# A nanobody against a STAS domain protein

The target is a STAS domain-containing protein from Cellvibrionaceae: MNAVASLEFGGDTLYVQGVVDFHSVVALLHAGNDWLRQQAPPSCQLDFSRITSCNSAATTLLLSWLRTAADVDKQVRVSALPERLRSLMDLGGLQDLVPAAG

The starting nanobody is: QVQLVESGGGLVQAGASLRLSCAASGSTFSDSVPRMGWYRQAPGKQRELVAAIYLEIGTTNYADSVKGRFTISRDRAKNMVYLQMNSLKPEDTAVYYCNFKERGLFGSSESWGQGTQVTVSS

A model of the two together, with the target as the first chain:
């Protein structure tokens, strides 16, 4: 069974969990943006290792979070980007917006 | 608009527990994303976040100072949100406010309760 989409906040890391699609994306977007503005440290991480599936809505989610981090001058690392999400970013010509690994 | 009624505050000794309740009523945007939470304000200090819950996805968020001691939860059937406060300390003394926020395509809104006093004596 696919897990319901949610976020978990652990120190400097935002964990994305479950199914990221058009039904879940707006709630995830707002919750993550709130964390980035209000609680995330200046160096923080978005971790996608707990996603069970995603569609093109995930590109919107990632871009919104990256924009918010830039707005508040926070350095963001992206870890465990699923191959499907990487492919969706490439198809949209957005690969240059994803922070480099390591 | 959403109206909020808090209850459950009081005077307790350090180490005790309290459970705050917040009843929400009224109308919301049909495609909005609701968030409920608790803020607190001690005399002479700014209002600060204590705990929040994003109702559609169930995600919870806590201030560092209360993590592990406080738990936010909801009852969907009763439109209630709760704050279970364990291991209370004198520094938790404040007026606690319930907050409702929603964001959607046609705007956002935010509502506050009148507050409930929590006093923790040593």
């Amino acid at each position: 069974m696919n897990a319901v989409a949610s976020l978990e906040f652990g120190g400097d890391t935002l964990y994305v969990q479950g199914v990221v699609d058009f039904h879940s994306v707006v709630a995830l977007l707002h919750a993550g943006n709130d964390w980035l503005r209000q609680q995330a440290p200046p160096s923080c991480q978005l971790d996608f290792s707990r996603i069970t599936s995603c569609n093109s809505a995930a590109t919107t989610l990632l871009l919104s979070w990256l924009r918010t981090a830039a707005d508040v001058d926070k350095q963001v690392r992206v870890s465990a980007l699923p191959e499907r999400l990487r492919s969706l970013m490439d198809l949209g010509g957005l690969q240059d917006l994803v922070p480099a690994a390591g | 608009q959403v109206q909020l009624v808090e209850s459950g505050g009081g005077l307790v000794q350090a180490g005790a527990s309290l459970r705050l309740s917040c009843a929400a009523s009224g109308s919301t945007f049909s495609d909005s994303v609701p968030r409920m939470g608790w803020y607190r304000q001690a005399p002479g200090k700014q209002r600060e976040l204590v705990a929040a819950i994003y109702l559609e996805i169930g995600t919870t968020n806590y201030a560092d100072s209360v993590k592990g001691r406080f738990t936010i939860s909801r009852d969907r059937a009763k439109n209630m949100v709760y704050l279970q406060m364990n291991s209370l300390k004198p520094e938790d003394t404040a007026v606690y406010y319930c907050n409702f926020k929603e964001r959607g395509l046609f705007g956002s809104s935010e509502s506050w309760g009148q507050g409930t006093q929590v006093t923790v004596s040593s």

The site joins a helical face of the target, including V26, A27, L28, H30, A31, D34 and Q39, to a strand carrying L7 and F9. Numbering is sequential along each chain and follows no antibody scheme.

Every structure and effect on binding here comes from a model's predictions, and none is measured. Each mutant is made from, and compared with, the current lead, initially the starting nanobody.

## The helical face and its neighboring strand

What does R103Y/G107T do? In the binder's CDR3, R103 lies against target H30 and forms a salt bridge with target D34, while G107 has no lasting contact.

Result: Predicted binding is improved, and both mutations are carried forward. Y103 still meets target H30 and hydrogen bonds to D34, while T107 makes no steady contact. Tyrosine may fit by offering a ring to the histidine and a hydroxyl to the carboxylate, though its effect is not isolated.

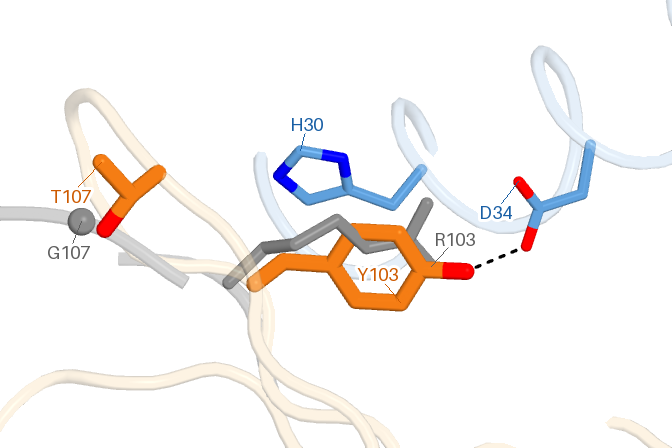
R103Y/G107T with target H30 and D34, showing old side chains in gray, new ones in orange and target residues in blue. In every panel, a dashed line is a polar contact in that particular model; the description keeps to bonds found in a majority of the models.

How does R35P/I57V/Y103D fare? Binder R35 pairs with target D34, I57 rests on target A27 and L28, and Y103 touches target H30 and D34.

Result: The predicted loss is large, and the model finds no reliable pose. Removing a positive partner of target D34 while placing a negative charge nearby is a plausible cause.

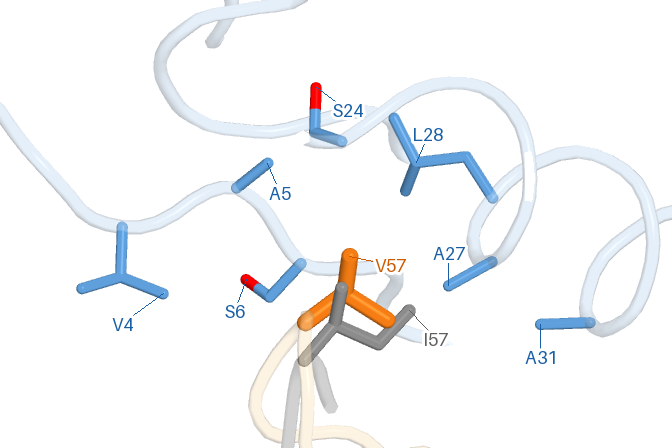
I57V near target A5, A27 and L28.

What follows from F29L/I57F? Binder F29 has no steady contact, while I57 covers target A27 and L28.

Result: This mutant is far less likely to bind, by the model, and cannot be placed with confidence. Phenylalanine may be too bulky against the helix, or losing F29 may disturb CDR1.

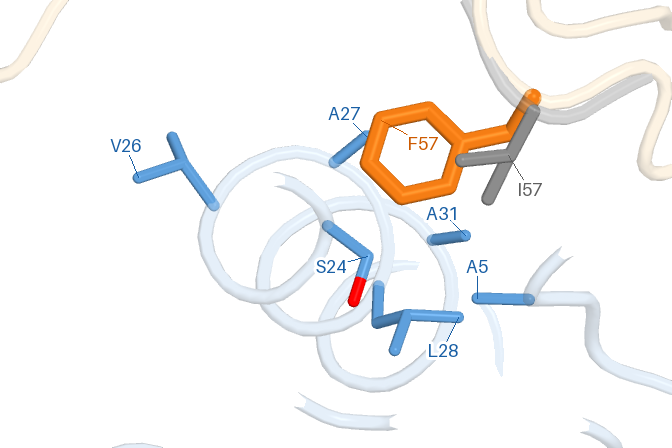
I57F overlaid on the lead's pose, near target A27 and L28.

What about Y54R/N61S? Binder Y54 lies on target A31 and D34, hydrogen bonding to the latter. Binder N61 touches target F9 and hydrogen bonds to Q39.

Result: The pair is computed to be strongly unfavorable, with no dependable complex. Arginine may be a poor substitute for a flat ring over alanine, and serine may fall short of target Q39.

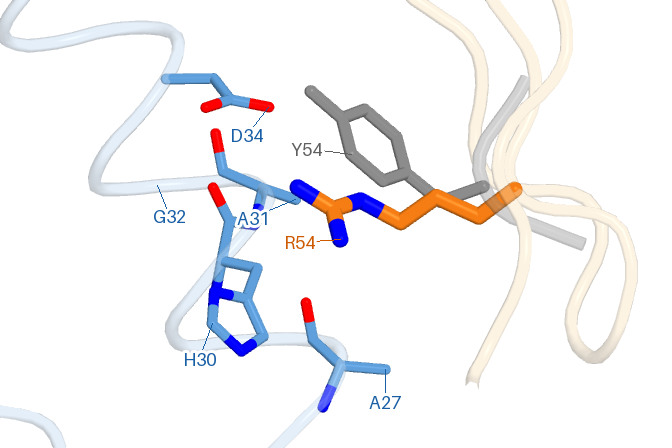
Y54R overlaid on the lead's pose, near target A31 and D34.

How does T59D/Y103F compare? Binder T59 hydrogen bonds to the backbone of target L7 and touches L7 and F9. Binder Y103 meets target H30 and bonds to D34.

Result: Predicted binding is sharply reduced, and the pose is uncertain. Both mutations remove a hydroxyl, so hydrogen bonds to the strand and helix may be lost together.

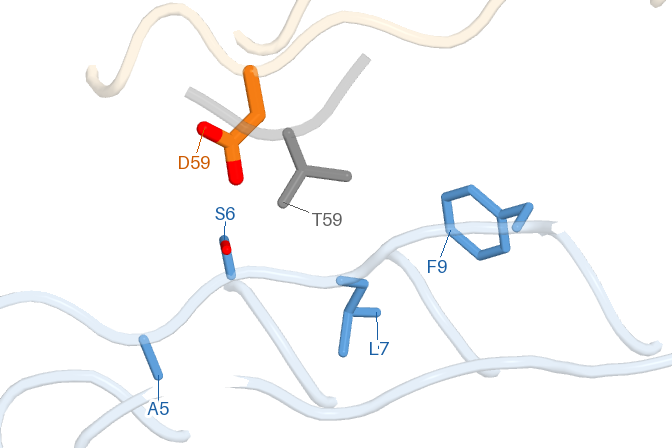
T59D beside target L7 and F9.

What happens with R35L/I57F? Binder R35 makes the salt bridge to target D34, and I57 sits against target A27 and L28.

Result: The mutant is predicted to be strongly deleterious and has no settled pose. Leucine cannot pair with a carboxylate, which may compound any crowding from F57.

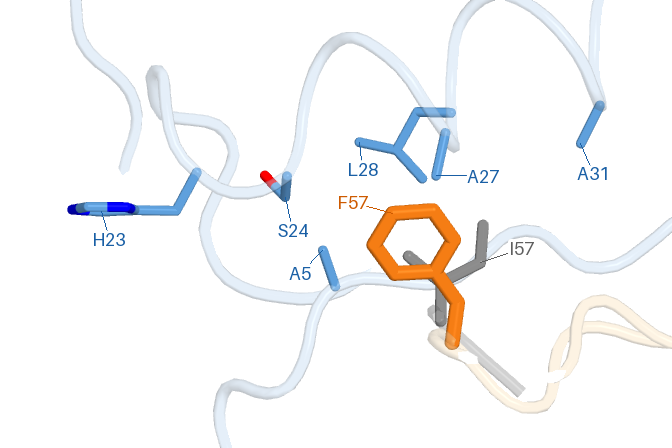
I57F overlaid on the lead's pose, beside target A5, A27 and L28.

What is the effect of Y54N/I57D? These binder residues cover adjacent patches, Y54 on target A31 and D34 and I57 on target A27 and L28.

Result: There is a large predicted loss, without a trustworthy pose. Small polar side chains probably cover this largely nonpolar surface poorly, and burying aspartate is costly.

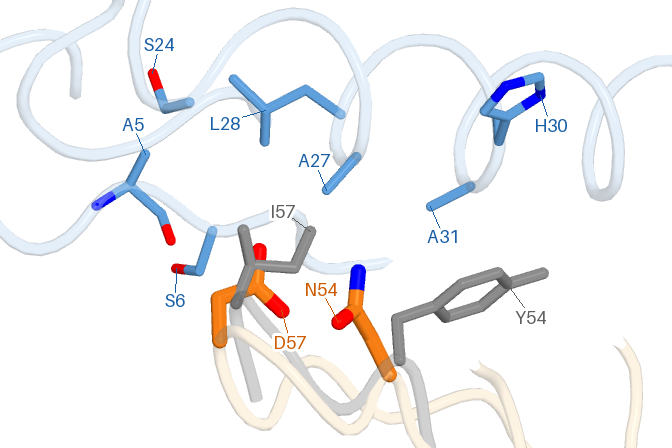
Y54N/I57D overlaid on the lead's pose, near target A27, L28 and A31.

Where does N61R/Y103A lead? Binder N61 contacts target F9 and Q39, while Y103 contacts target H30 and D34.

Result: Binding is much less likely, by the model, and no clear arrangement emerges. Alanine gives up both ring and hydroxyl, a possible cause, although the long, charged R61 may also fit badly.

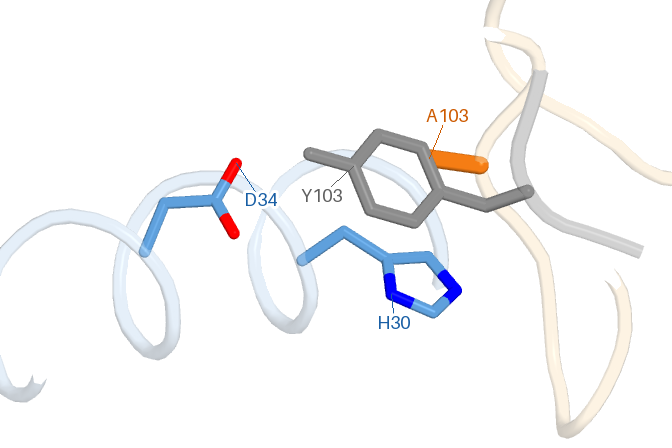
Y103A overlaid on the lead's pose, with target H30 and D34.

## The loops around the helix

What does D31G/P34N/L105G change? Binder D31 and P34 lie in CDR1 and L105 in CDR3, and none keeps a contact with the target.

Result: The trio is predicted to be beneficial and joins the current lead. The new residues make no steady contacts either, so contacts do not explain the gain. Altered loop flexibility is one possibility.

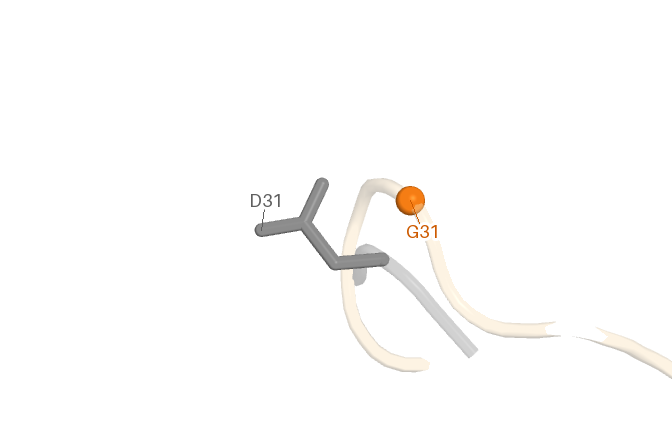
Binder D31G, with no target residue near enough to draw.

How does V33N/E56S/Y103F turn out? Binder V33 nestles against target V26, A27 and H30, E56 grazes target A27, and Y103 engages target H30 and D34.

Result: Predicted binding is greatly reduced. N33 retains only target V26, S56 brushes target N2 and A27, and F103 keeps target H30 but loses the bond to D34. Thinner packing and the missing hydroxyl could both contribute.

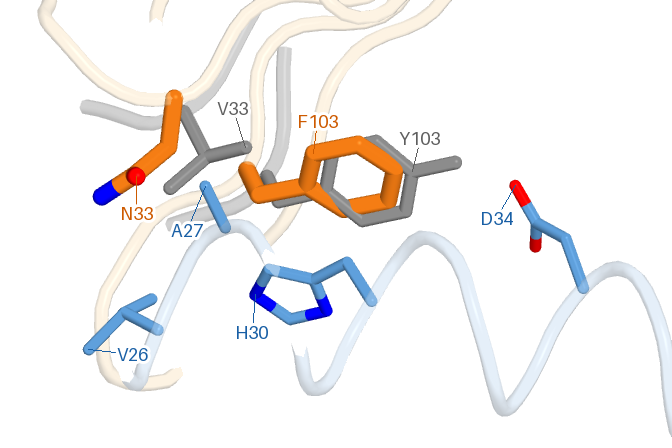
V33N/Y103F with target V26, A27, H30 and D34.

What comes of E56T/I57F? Binder E56 only skims target A27, whereas I57 rests on target A27 and L28.

Result: The pair is computed to be highly unfavorable, leaving the pose unresolved. Every mutant containing I57F shows a large predicted loss, which suggests that the ring does not fit, although it is never tested alone.

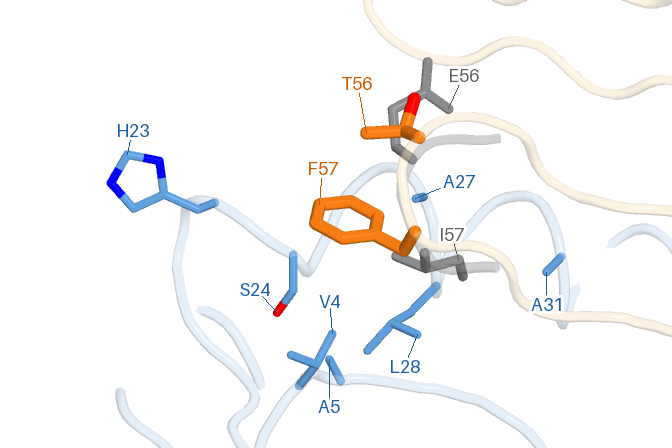
E56T/I57F near target A5, A27 and L28.

And E56D/I57L, at the same positions? Again binder E56 lightly touches target A27, and I57 covers target A27 and L28.

Result: Predicted binding is essentially unchanged, and the current lead stays. L57 keeps target A27 and L28, while D56 just reaches target N2 and A27. An aliphatic side chain of the same size appears acceptable at binder position 57.

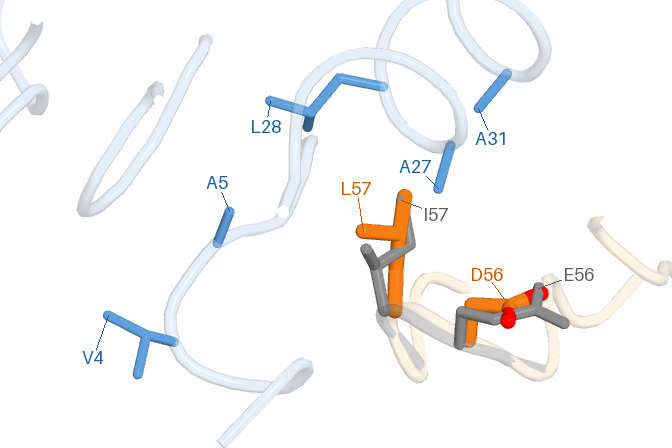
E56D/I57L near target A27, L28 and A31.

What does E56H/Y103I bring? Binder E56 has a marginal contact with target A27, while Y103 lies on target H30 and bonds to D34.

Result: It brings a large predicted loss and no convincing pose. Isoleucine has neither a ring nor a side-chain donor for target D34, a likely reason, though H56 may share responsibility.

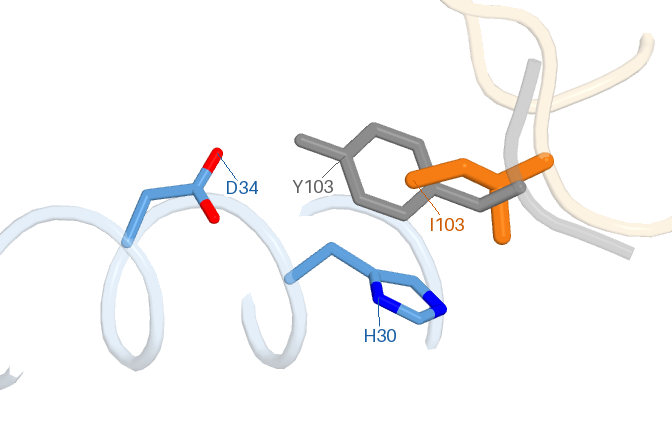
Y103I with target H30 and D34.

How does CDR2 respond to Y54R/I57P/T59I? Binder Y54 touches target A31 and D34, I57 touches target A27 and L28, and T59 meets target F9 and bonds to the backbone of L7.

Result: The mutant is predicted to be severely deleterious, with its placement uncertain. Proline may distort the loop just as two hydrogen-bonding hydroxyls disappear.

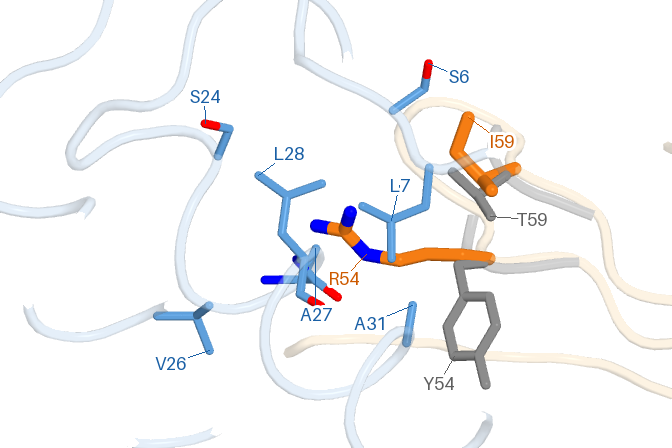
Y54R/T59I overlaid on the lead's pose, near target L7, A27 and A31.

What is the outcome of V33R/Y54L? Binder V33 contacts target V26, A27 and H30, and Y54 covers target A31 and bonds to D34.

Result: The mutant is far less likely to bind, by the model, which yields no reliable complex. Arginine may be too large and polar for the valine's place, and leucine cannot supply the tyrosine's hydrogen bond.

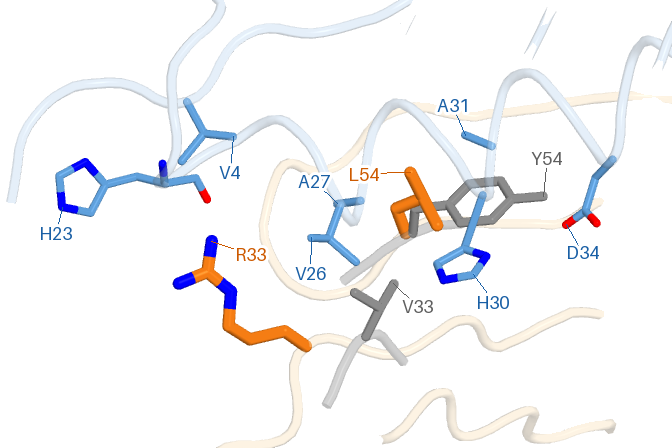
V33R/Y54L overlaid on the lead's pose, near target V26, H30 and D34.

What about V33L/Y103W? Binder V33 and Y103 both touch target H30, with V33 also on target V26 and A27 and Y103 bonded to target D34.

Result: Predicted binding is reduced. L33 keeps target V26 and A27 but loses H30, and W103 keeps target H30 but loses the bond to D34. Binder K67 gains a hydrogen bond to the backbone of target F9, apparently too little to compensate.

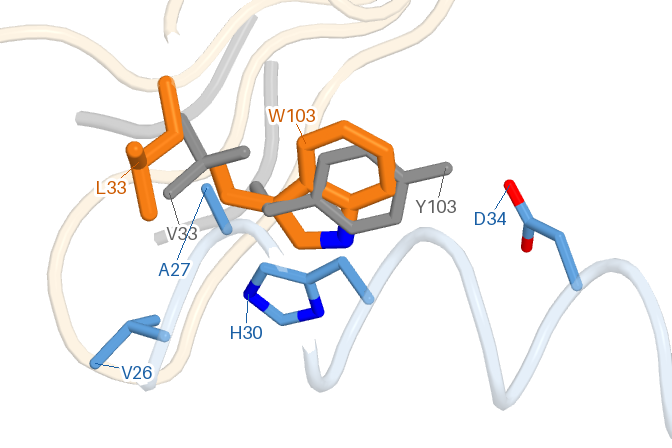
V33L/Y103W with target V26, A27, H30 and D34.

How does R35N/Y54L fare? Both binder residues engage target D34, R35 through a salt bridge and Y54 through a hydrogen bond, and Y54 also covers target A31.

Result: The predicted loss is large, and the pose is undetermined. The likely cost is depriving the target carboxylate of a charged partner and a hydroxyl at once.

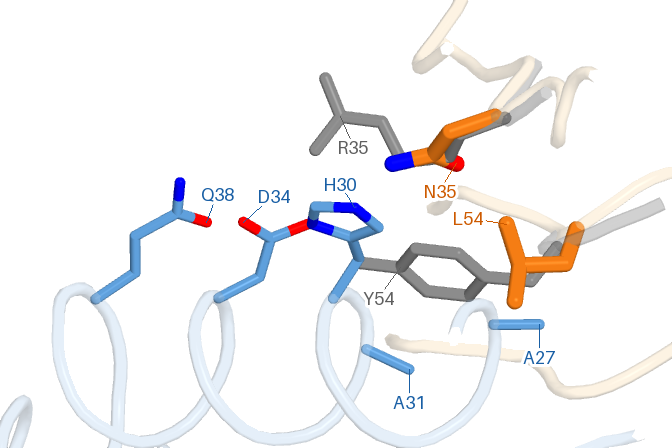
R35N/Y54L overlaid on the lead's pose, near target A31 and D34.

## The strand at target L7 and F9

What does T59S/N61W do? Binder T59 touches target L7 and F9 and bonds to the L7 backbone. Binder N61 touches target F9 and bonds to Q39.

Result: The pair is computed to be favorable and enters the current lead. S59 keeps both the contact and the bond with target L7 but leaves F9. W61 lies against target F9 and Q39, while the hydrogen bonds to Q39 from binder N61 and the Y62 backbone disappear. Broad aromatic packing may outweigh those bonds, though neither mutation is tested separately.

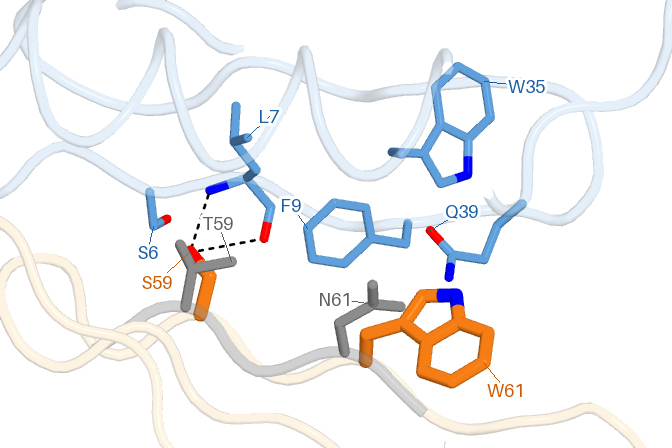
T59S/N61W with target L7, F9, W35 and Q39.

What follows from S59W/Y103H? Binder S59 bonds to the backbone of target L7, and Y103 rests on target H30 and D34, hydrogen bonding to the latter.

Result: Predicted binding is greatly reduced, with no credible pose. Tryptophan may crowd the strand where a small hydroxyl fits, and histidine may be too short to reach target D34.

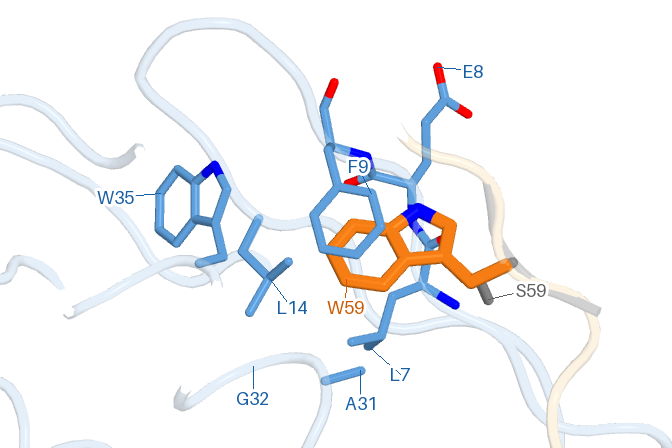
S59W overlaid on the lead's pose, near target L7 and F9.

## The whole interface

The best design carries R103Y/G107T, D31G/P34N/L105G and T59S/N61W. By the model, it is far more likely to bind than the start, and its interface is predicted with confidence.

Its sequence is: QVQLVESGGGLVQAGASLRLSCAASGSTFSGSVNRMGWYRQAPGKQRELVAAIYLEIGSTWYADSVKGRFTISRDRAKNMVYLQMNSLKPEDTAVYYCNFKEYGGFTSSESWGQGTQVTVSS

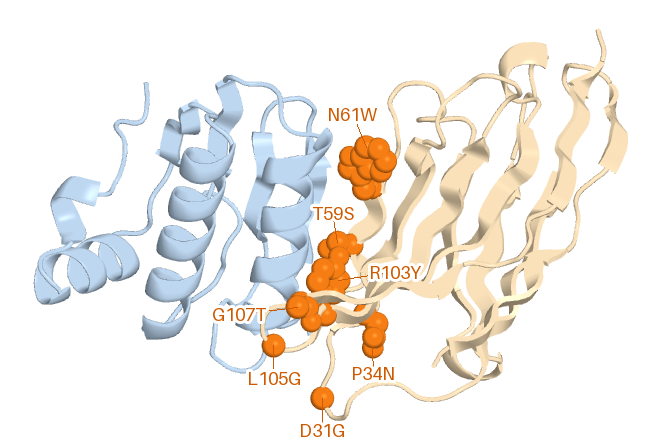
The final complex, with the target pale blue, the binder pale orange and side chains that differ from the start as orange spheres.

The predictions favor surrounding target D34 with positive charges and hydrogen bond donors. In the final model, binder R35 and K101 form salt bridges to it, and Y54 and Y103 hydrogen bond to it. The tyrosines also provide packing, Y54 on target F9 and A31 and Y103 on target H30.

On the nonpolar part of the helix, the predictions favor modest aliphatic side chains: valine at binder position 33, and isoleucine or perhaps leucine at 57. Along the strand, they favor a small hydroxyl at binder position 59 for the backbone of target L7, with serine there and tryptophan at 61 the best pairing tried. Loop positions without steady contacts are also worth varying.

Because every mutant combines mutations, warnings about single residues remain inferences. The predictions argue against removing the partners of target D34, placing negative charge at binder positions 57, 59 or 103, putting polar or larger residues at 33, and introducing bulky rings at 57 or 59.